Designing a nanobody against a DUF4258 domain-containing protein

Target, a DUF4258 domain-containing protein from Chroococcales: MKEVRFSEHSRIKLNLLSARGIFITPEFILETVQFPDKIEISEDNKRIAQKKFNDNLVIRVVYREFSAFFLIITLYPGRISRYEQDTL

Starting binder, a nanobody (VHH): QVQLVESGGGSVQPGGSLRLSCVVSGYTISLLDMGWFRQVPGKGLEWVSGIITDVSLTYYADSVKGRFTISQDNAKNTVYLQMNSLKPEDTAMYYCAAGDLSSIYPRDYDYWGKGTQVTVSS

Predicted complex (target, then binder):
Amino acid sequence: MKEVRFSEHSRIKLNLLSARGIFITPEFILETVQFPDKIEISEDNKRIAQKKFNDNLVIRVVYREFSAFFLIITLYPGRISRYEQDTL
Amino acid sequence: QVQLVESGGGSVQPGGSLRLSCVVSGYTISLLDMGWFRQVPGKGLEWVSGIITDVSLTYYADSVKGRFTISQDNAKNTVYLQMNSLKPEDTAMYYCAAGDLSSIYPRDYDYWGKGTQVTVSS
Repeated sequence: MKEVRFSEHSRIKLNLLSARGIFITPEFILETVQFPDKIEISEDNKRIAQKKFNDNLVIRVVYREFSAFFLIITLYPGRISRYEQDTL
Repeated sequence: QVQLVESGGGSVQPGGSLRLSCVVSGYTISLLDMGWFRQVPGKGLEWVSGIITDVSLTYYADSVKGRFTISQDNAKNTVYLQMNSLKPEDTAMYYCAAGDLSSIYPRDYDYWGKGTQVTVSS
């Protein structure tokens, strides 16, 4: 099980989401990276893992994989209607 | 505190180009998901384009793909919409919007500009 490390930016994003009542645990983020519903490869060797969070939202986690850890670069919630209809 | 100000609208002939700007104050755009919406009088808001600013991921409505380009300049705290090959049906009031939820729905955006008019007339 690889360690998950958070960038400063991703920690700020988690705090902002928490202030809006969206609480994403490190366990859920790790599950998203390891067992995503969908995965995309982005520019600069980044990956985007997506997992259903609740009936209305998915969480998209942008990360890089290193030999010893995952680095979480950023994350954001999205509406299921945008992201689960054939990867708009 | 957070303010979005659009500019760059105007009148052009079909086939012309315009570049819209959305300057953000009171918050850094690198922490926001930004979008452009447009509205014809008497109709609802239509999502046009979006950007996830911290990774520069861009999205477009099918009606504007290949003609419009959304971009950002973090140093100027600004998002742009380059509109090429404009058509009469692109005539609308254009609004920039910002939030922390990636969506095509206007209600999911917390901050809105006052709009800039784009008119494409033959």

The site on the target combines helical residues, including H9, K13, L16, R20 and S81 to Y83, with strand residues, including I48, R60, I73, T74 and Y76 to R79. Numbering runs sequentially along each chain and follows no antibody scheme. All structures and binding outcomes here are computed, not measured.

Each mutant is built on and compared with the reference, the best design so far. At first this is the starting nanobody, which the modelling cannot place reliably on the target.

1. Does the D33S mutant, altered in the binder's CDR1, lose or gain affinity relative to the reference? It is predicted to lose affinity. Serine removes a negative charge and shortens the side chain. Neither design has a dependable pose, so no contact can explain the loss, and D33 stays.

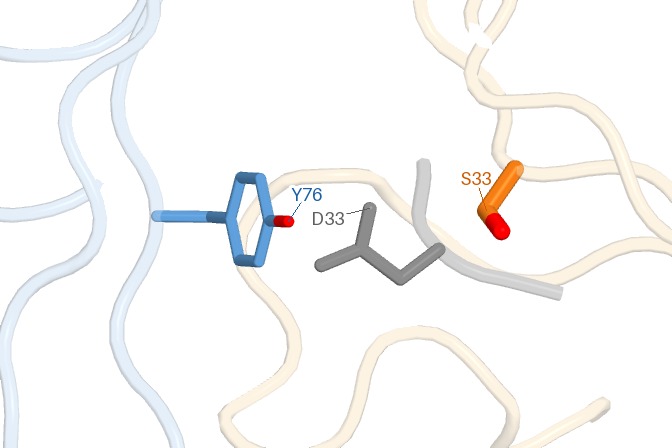
D33S with target Y76; close-ups show the old side chain in gray, the new one in orange and target residues in blue. Each close-up shows one of several predicted models, with close polar atoms joined by dashes; a bond that most other predictions lack is treated as absent in the text.

2. How would binding shift if the binder took on R107P and D108N in CDR3? It would likely weaken, by the prediction. The swaps remove neighbouring opposite charges, and proline restricts the loop's backbone. Placement remains uncertain and the effects cannot be separated, so both are dropped.

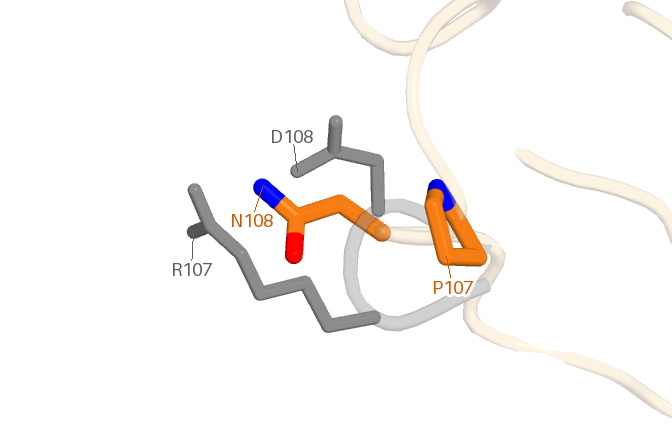
R107P and D108N, with the old binder laid onto the new pose and no target residue near enough to draw.

3. Does D108G give the binder better affinity than the reference has? No, its predicted affinity is poorer. Glycine strips the carboxylate from this CDR3 position and frees the backbone. Either might be costly, but there is no trustworthy complex to consult. D108 is retained.

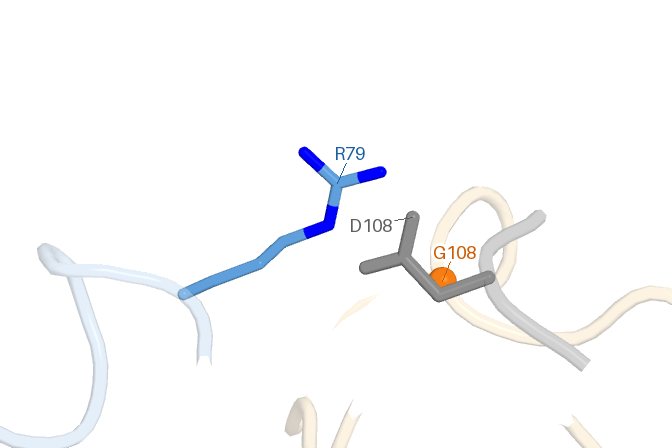
D108G, shown with target R79.

4. How is the thermodynamic favourability of binding affected by D54E in the binder's CDR2? It is computed to go down. Glutamate keeps the charge and adds a methylene of reach. A longer acid seems to be no help here, though with the pose unresolved the reason is unknown. The swap is discarded.

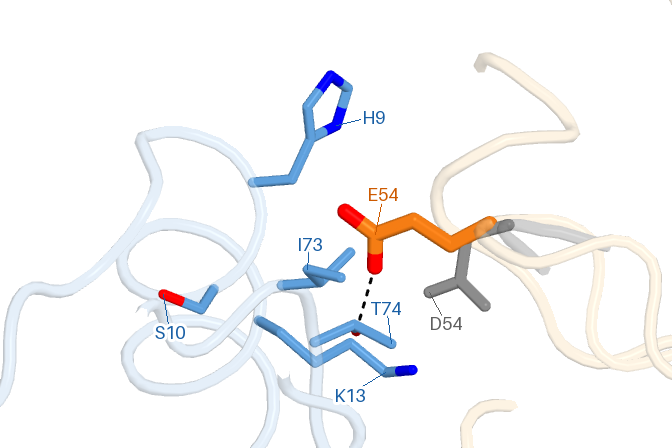
D54E, shown with target H9, S10, K13, I73 and T74.

5. Is affinity lost or gained when the binder carries D54G in CDR2 and D108H in CDR3? The prediction is a loss. Both swaps remove an acid, and the mutant still finds no clear position on the target. Neither can be blamed alone, and the reference stands.

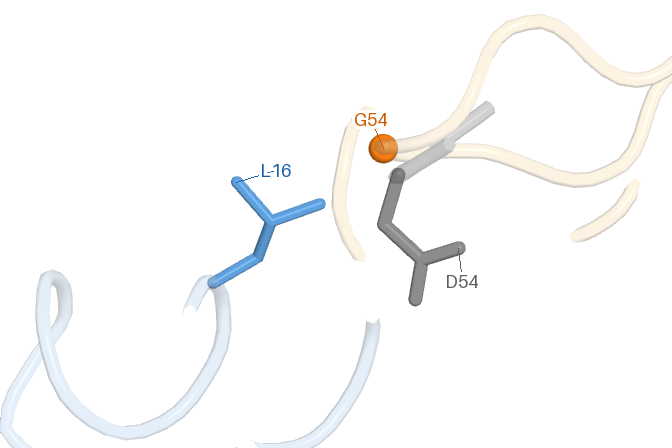
D54G with target L16, the old binder laid onto the new pose.

6. How would binding respond to Y105G in the binder's CDR3? It is expected to weaken. A large aromatic side chain gives way to none at all, sacrificing surface and probably loosening the loop. That is only general chemistry, since neither design is placed reliably. Y105 stays.

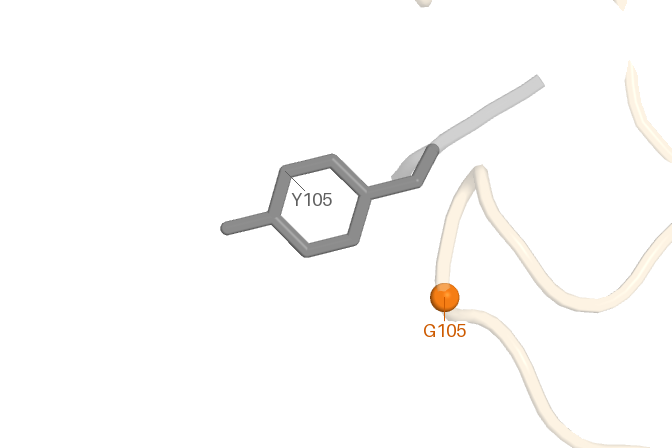
Y105G, with the old binder laid onto the new pose and no target residue within drawing distance.

7. Do S102R and S103G in CDR3 give the binder better affinity than the reference has? No, the modelled affinity is poorer. Small hydroxyl side chains become a bulky cation and a flexible glycine. The uncertain poses cannot show which matters, and both serines are kept.

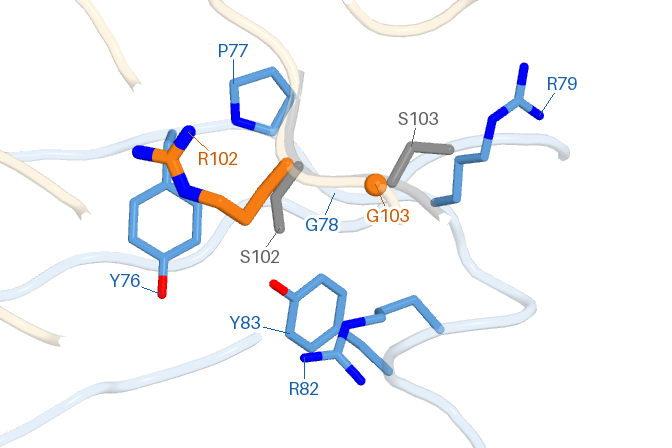
S102R and S103G, shown with target Y76 to R79, R82 and Y83.

8. What do I52W and V55R in the binder's CDR2 do to the favourability of binding? It goes down in the calculation. Compact aliphatic residues become much larger, and one gains a positive charge. No credible pose emerges to explain the decline, and the pair is set aside.

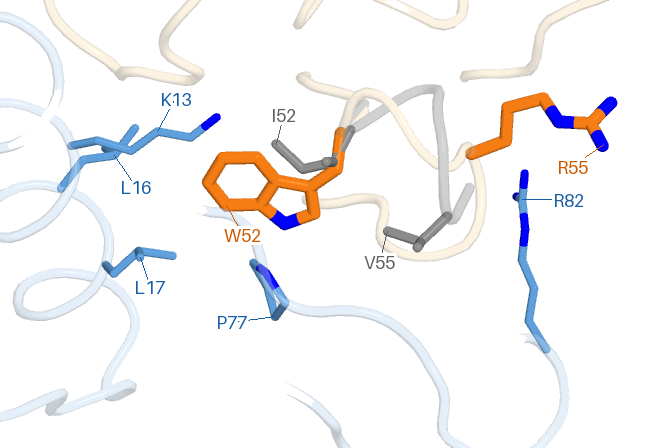
I52W and V55R with target K13, L16, L17, P77 and R82, the old binder laid onto the new pose.

9. Does the binder lose or gain affinity with S103R alone? It is predicted to lose affinity. Added positive charge in CDR3 may suit a site rich in lysine and arginine poorly, but no reliable contacts back that inference. The starting design remains the reference.

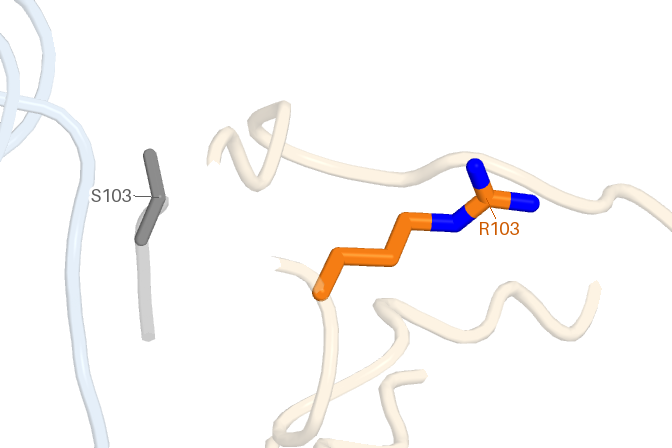
S103R, with the old binder laid onto the new pose and no target residue close enough to show.

10. How would binding shift if the binder took on D33E in CDR1 and D54Y in CDR2? It would probably strengthen, according to the prediction, and the complex now has a well-defined pose. Binder E33 forms a salt bridge with target K13, while binder Y54 rests against target H9, I73 and T74. Plausibly the longer acid reaches the lysine more easily, and the ring covers a partly nonpolar patch that aspartate, glutamate and glycine cannot. The swaps arrive together, so neither earns sole credit. Both enter the new reference.

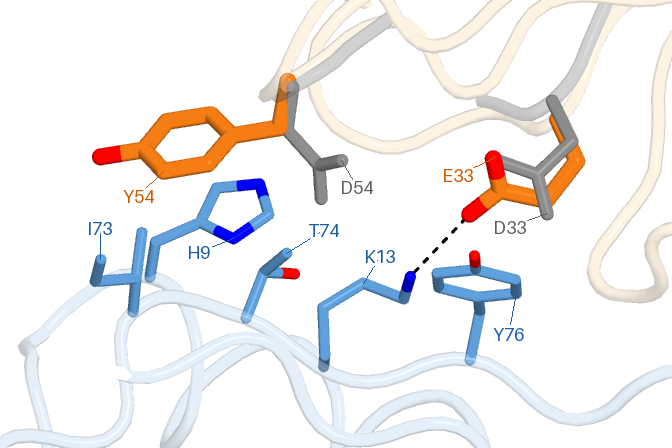
D33E and D54Y, shown with target H9, K13, I73, T74 and Y76.

11. Do S102R and D108K in the binder's CDR3 give better affinity than the reference has? No, predicted affinity is far poorer. In the reference, binder S102 lies against target Y76 and Y83, pairs its backbone with those of target P77 and R79, and hydrogen-bonds to target R82 and Y83. Binder D108 makes a salt bridge with target R79. The mutant loses its defined pose altogether. Arginine probably overfills the serine's space, and lysine would face a like charge, though their shares of the damage are unknown. Neither is kept.

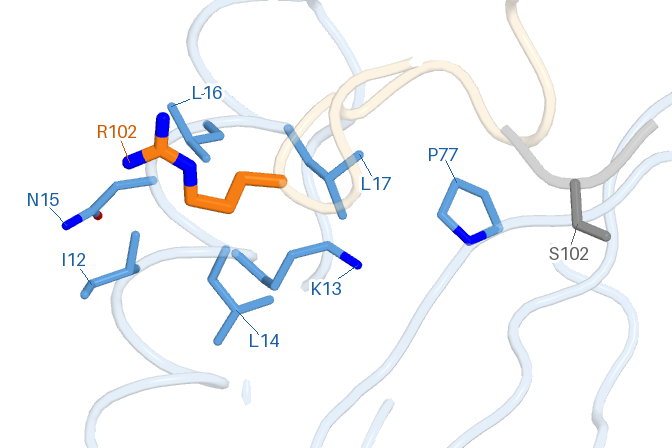
S102R with target I12 to L17 and P77, the mutant laid onto the earlier design's pose.

12. How is the favourability of binding affected by D108Q alone? It is computed to fall sharply. Glutamine is polar but neutral, so it cannot replace the salt bridge from binder D108 to target R79, and the pose again becomes uncertain. Every mutant so far that lacks this aspartate fares worse, which suggests that its charge helps anchor CDR3. D108 stays.

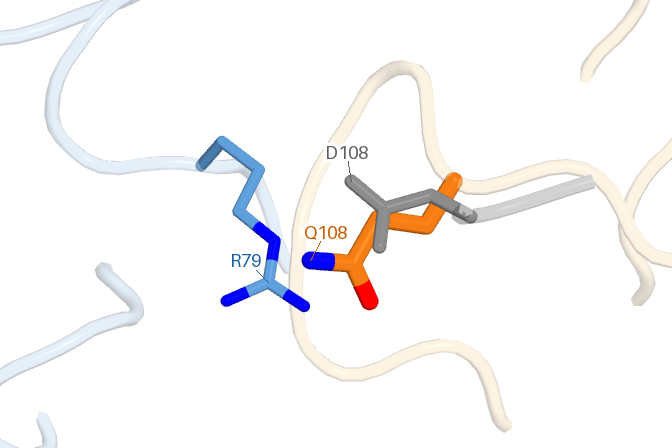
D108Q with target R79, the mutant laid onto the earlier design's pose.

13. Does the L101W mutant, altered in CDR3, lose or gain affinity relative to the reference? It loses affinity in the model. Binder L101 touches target L57 and P77, whereas tryptophan keeps target L57 and trades P77 for R79. Over in CDR1, binder S30 loses its backbone hydrogen bond to target H9, and binder L31 parts from target H9 and L16. The larger ring may nudge the whole binder out of position. Leucine is retained.

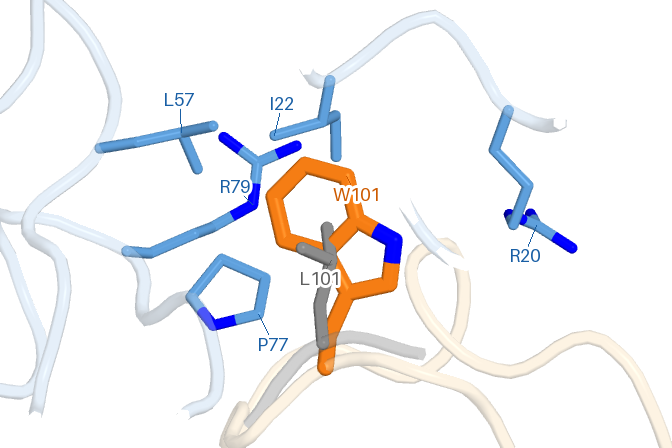
L101W, shown with target R20, I22, L57, P77 and R79.

14. How would binding change with I52E in the binder's CDR2? It is expected to strengthen. Isoleucine simply leans on target Y76. Glutamate lies against target Y76 and Y83, hydrogen-bonds to both, and forms a salt bridge with target R60. A spot that looks hydrophobic thus appears to prefer a carboxylate that can engage its polar groups.

Other contacts rearrange too. Binder S30 gains a hydrogen bond to target H9, binder L31 shifts from target L16 to K13, and binder V55 moves from target T74 to I48, where binder L57 loosens its contact. E52 joins the reference.

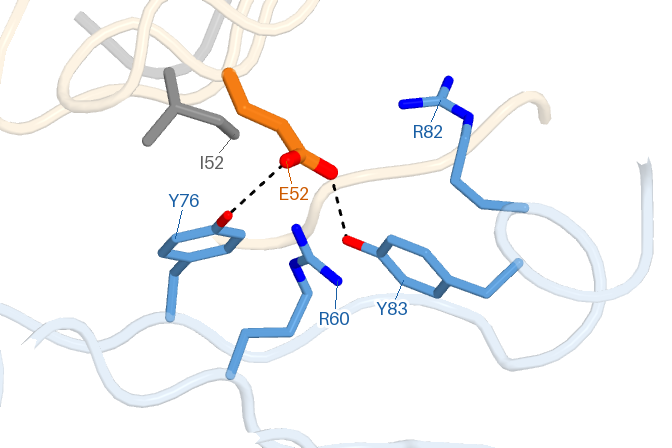
I52E, shown with target R60, Y76, R82 and Y83.

15. Do L31H in CDR1 and Y105F in CDR3 improve the binder's affinity over the reference? No, the computed affinity is much poorer. Binder L31 nestles among target H9, I12 and K13, but histidine keeps only H9, and binder S30 loses a hydrogen bond to that residue. Binder F105 touches target R79 and S81 but lacks the hydrogen bond that tyrosine makes to S81. New contacts from binder L101 to target G78 and R79 do not compensate. Poorer helix packing, the missing hydroxyl or both could be responsible, and both swaps are dropped.

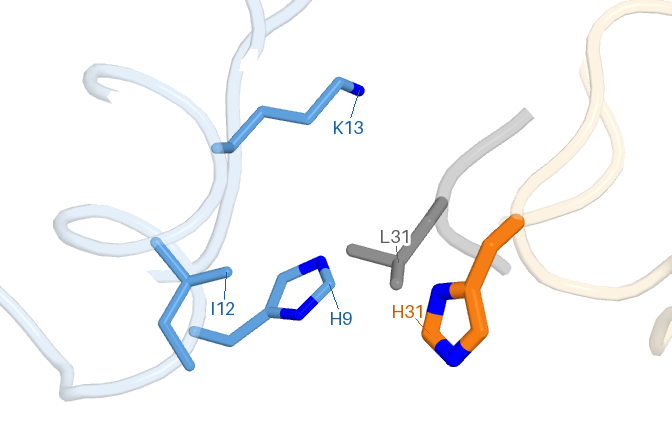
L31H, shown with target H9, I12 and K13.

16. What happens to the favourability of binding with E33I in the binder's CDR1? It is predicted to drop steeply. Isoleucine still touches target Y76 but cannot form the salt bridge with target K13. Binder Y27 also leaves target L16, and binder S30 no longer hydrogen-bonds to target H9. This lone swap suggests that the charge pair helps hold CDR1 against the helix, in keeping with the earlier setback for serine here. E33 stays.

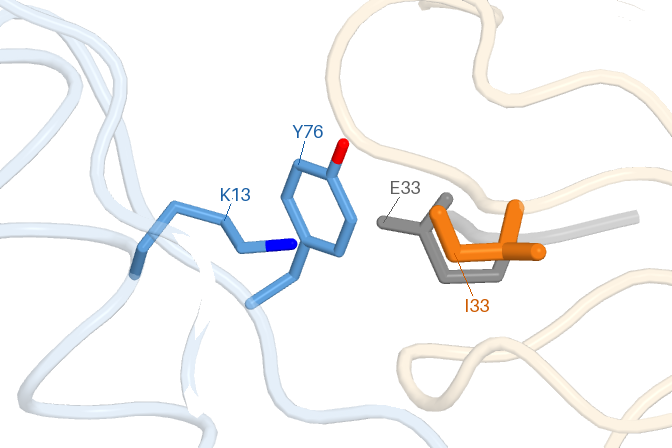
E33I, shown with target K13 and Y76.

17. Is affinity lost or gained with D100Y in the binder's CDR3? The prediction is a gain. Binder D100 touches target L17 and R20 and forms a salt bridge with the arginine. Tyrosine gives up that bridge and lies against target L16 and R20, while binder D110 comes into close contact with R20. The ring probably suits the leucine and the arginine's long side chain, and D110 may satisfy the charge instead. Y100 is carried forward.

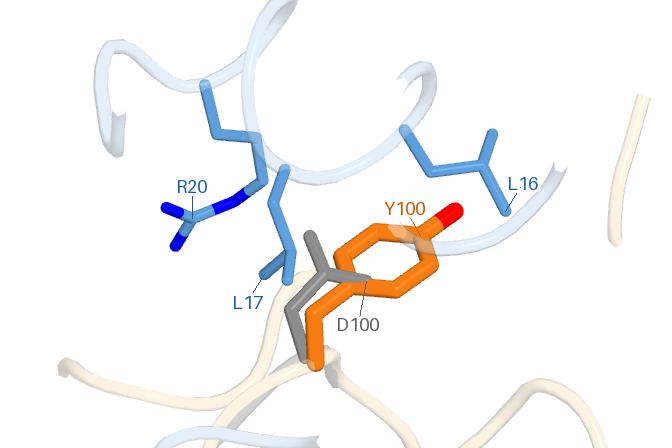
D100Y, shown with target L16, L17 and R20.

18. How would binding shift if the binder took on S30D in CDR1 and L57I in CDR2? It would probably strengthen, by the calculation. Binder D30 keeps the serine's hydrogen bonding to target H9, and binder I57, like the leucine before it, only grazes target E40, I48 and R60. These contacts do not explain the gain. Extra negative charge near a basic site might help, but neither swap is tested alone. Both are kept.

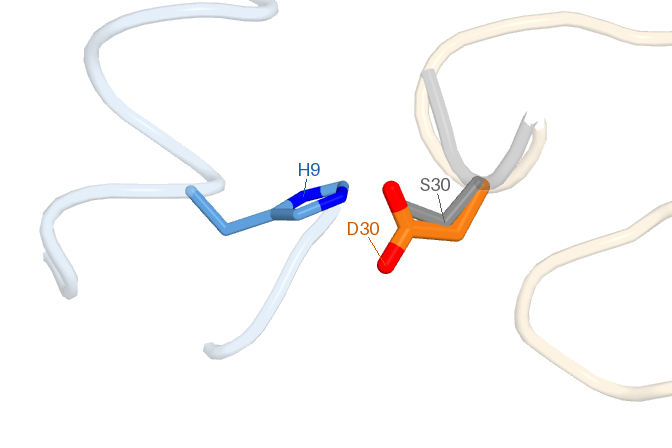
S30D, shown with target H9.

The best design overall is mutant 18, which carries S30D, D33E, I52E, D54Y, L57I and D100Y. It is predicted to bind far better than the starting nanobody, with a confidently modelled interface.

Its sequence is: QVQLVESGGGSVQPGGSLRLSCVVSGYTIDLLEMGWFRQVPGKGLEWVSGIETYVSITYYADSVKGRFTISQDNAKNTVYLQMNSLKPEDTAMYYCAAGYLSSIYPRDYDYWGKGTQVTVSS

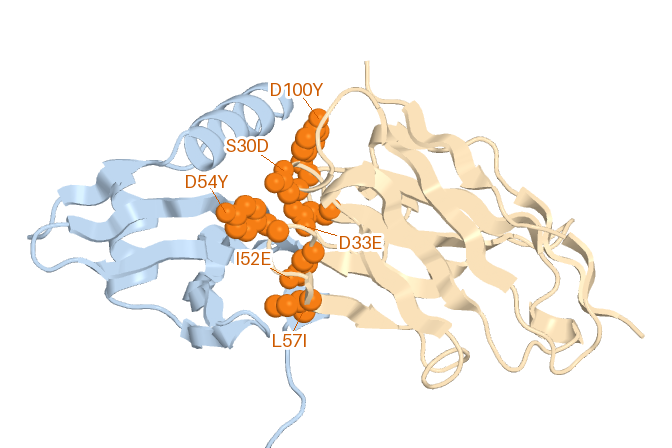
The whole final complex, with the target in pale blue, the binder in pale orange and side chains that differ from the start as orange spheres.

For this target, the predictions favour acids placed opposite its basic residues: binder E33 with target K13, binder E52 with target R60, binder D108 with target R79 and binder D110 with target R20. Single swaps support the first three, and neutral replacements for E33 and D108 are especially costly.

They also favour aromatic or aliphatic side chains over the less polar patches. Binder Y54 covers target H9, K46, I73 and T74, and binder Y100 covers target L16 and R20, where it outperforms a salt-bridging aspartate. Leucine appears to suit binder positions 31 and 101. Hydrogen bonds complete the modelled interface, running from binder D30 to target H9, from binder Y105 to target S81, and from the small binder S102 to the target's backbone at P77 and R79.

The predictions argue against removing the anchoring acids, enlarging binder L101 to tryptophan, or adding positive charge or glycine to the binding loops. Every mutant that introduces arginine, lysine or glycine fares worse, although most of these carry a second swap and none has a reliable pose to show why.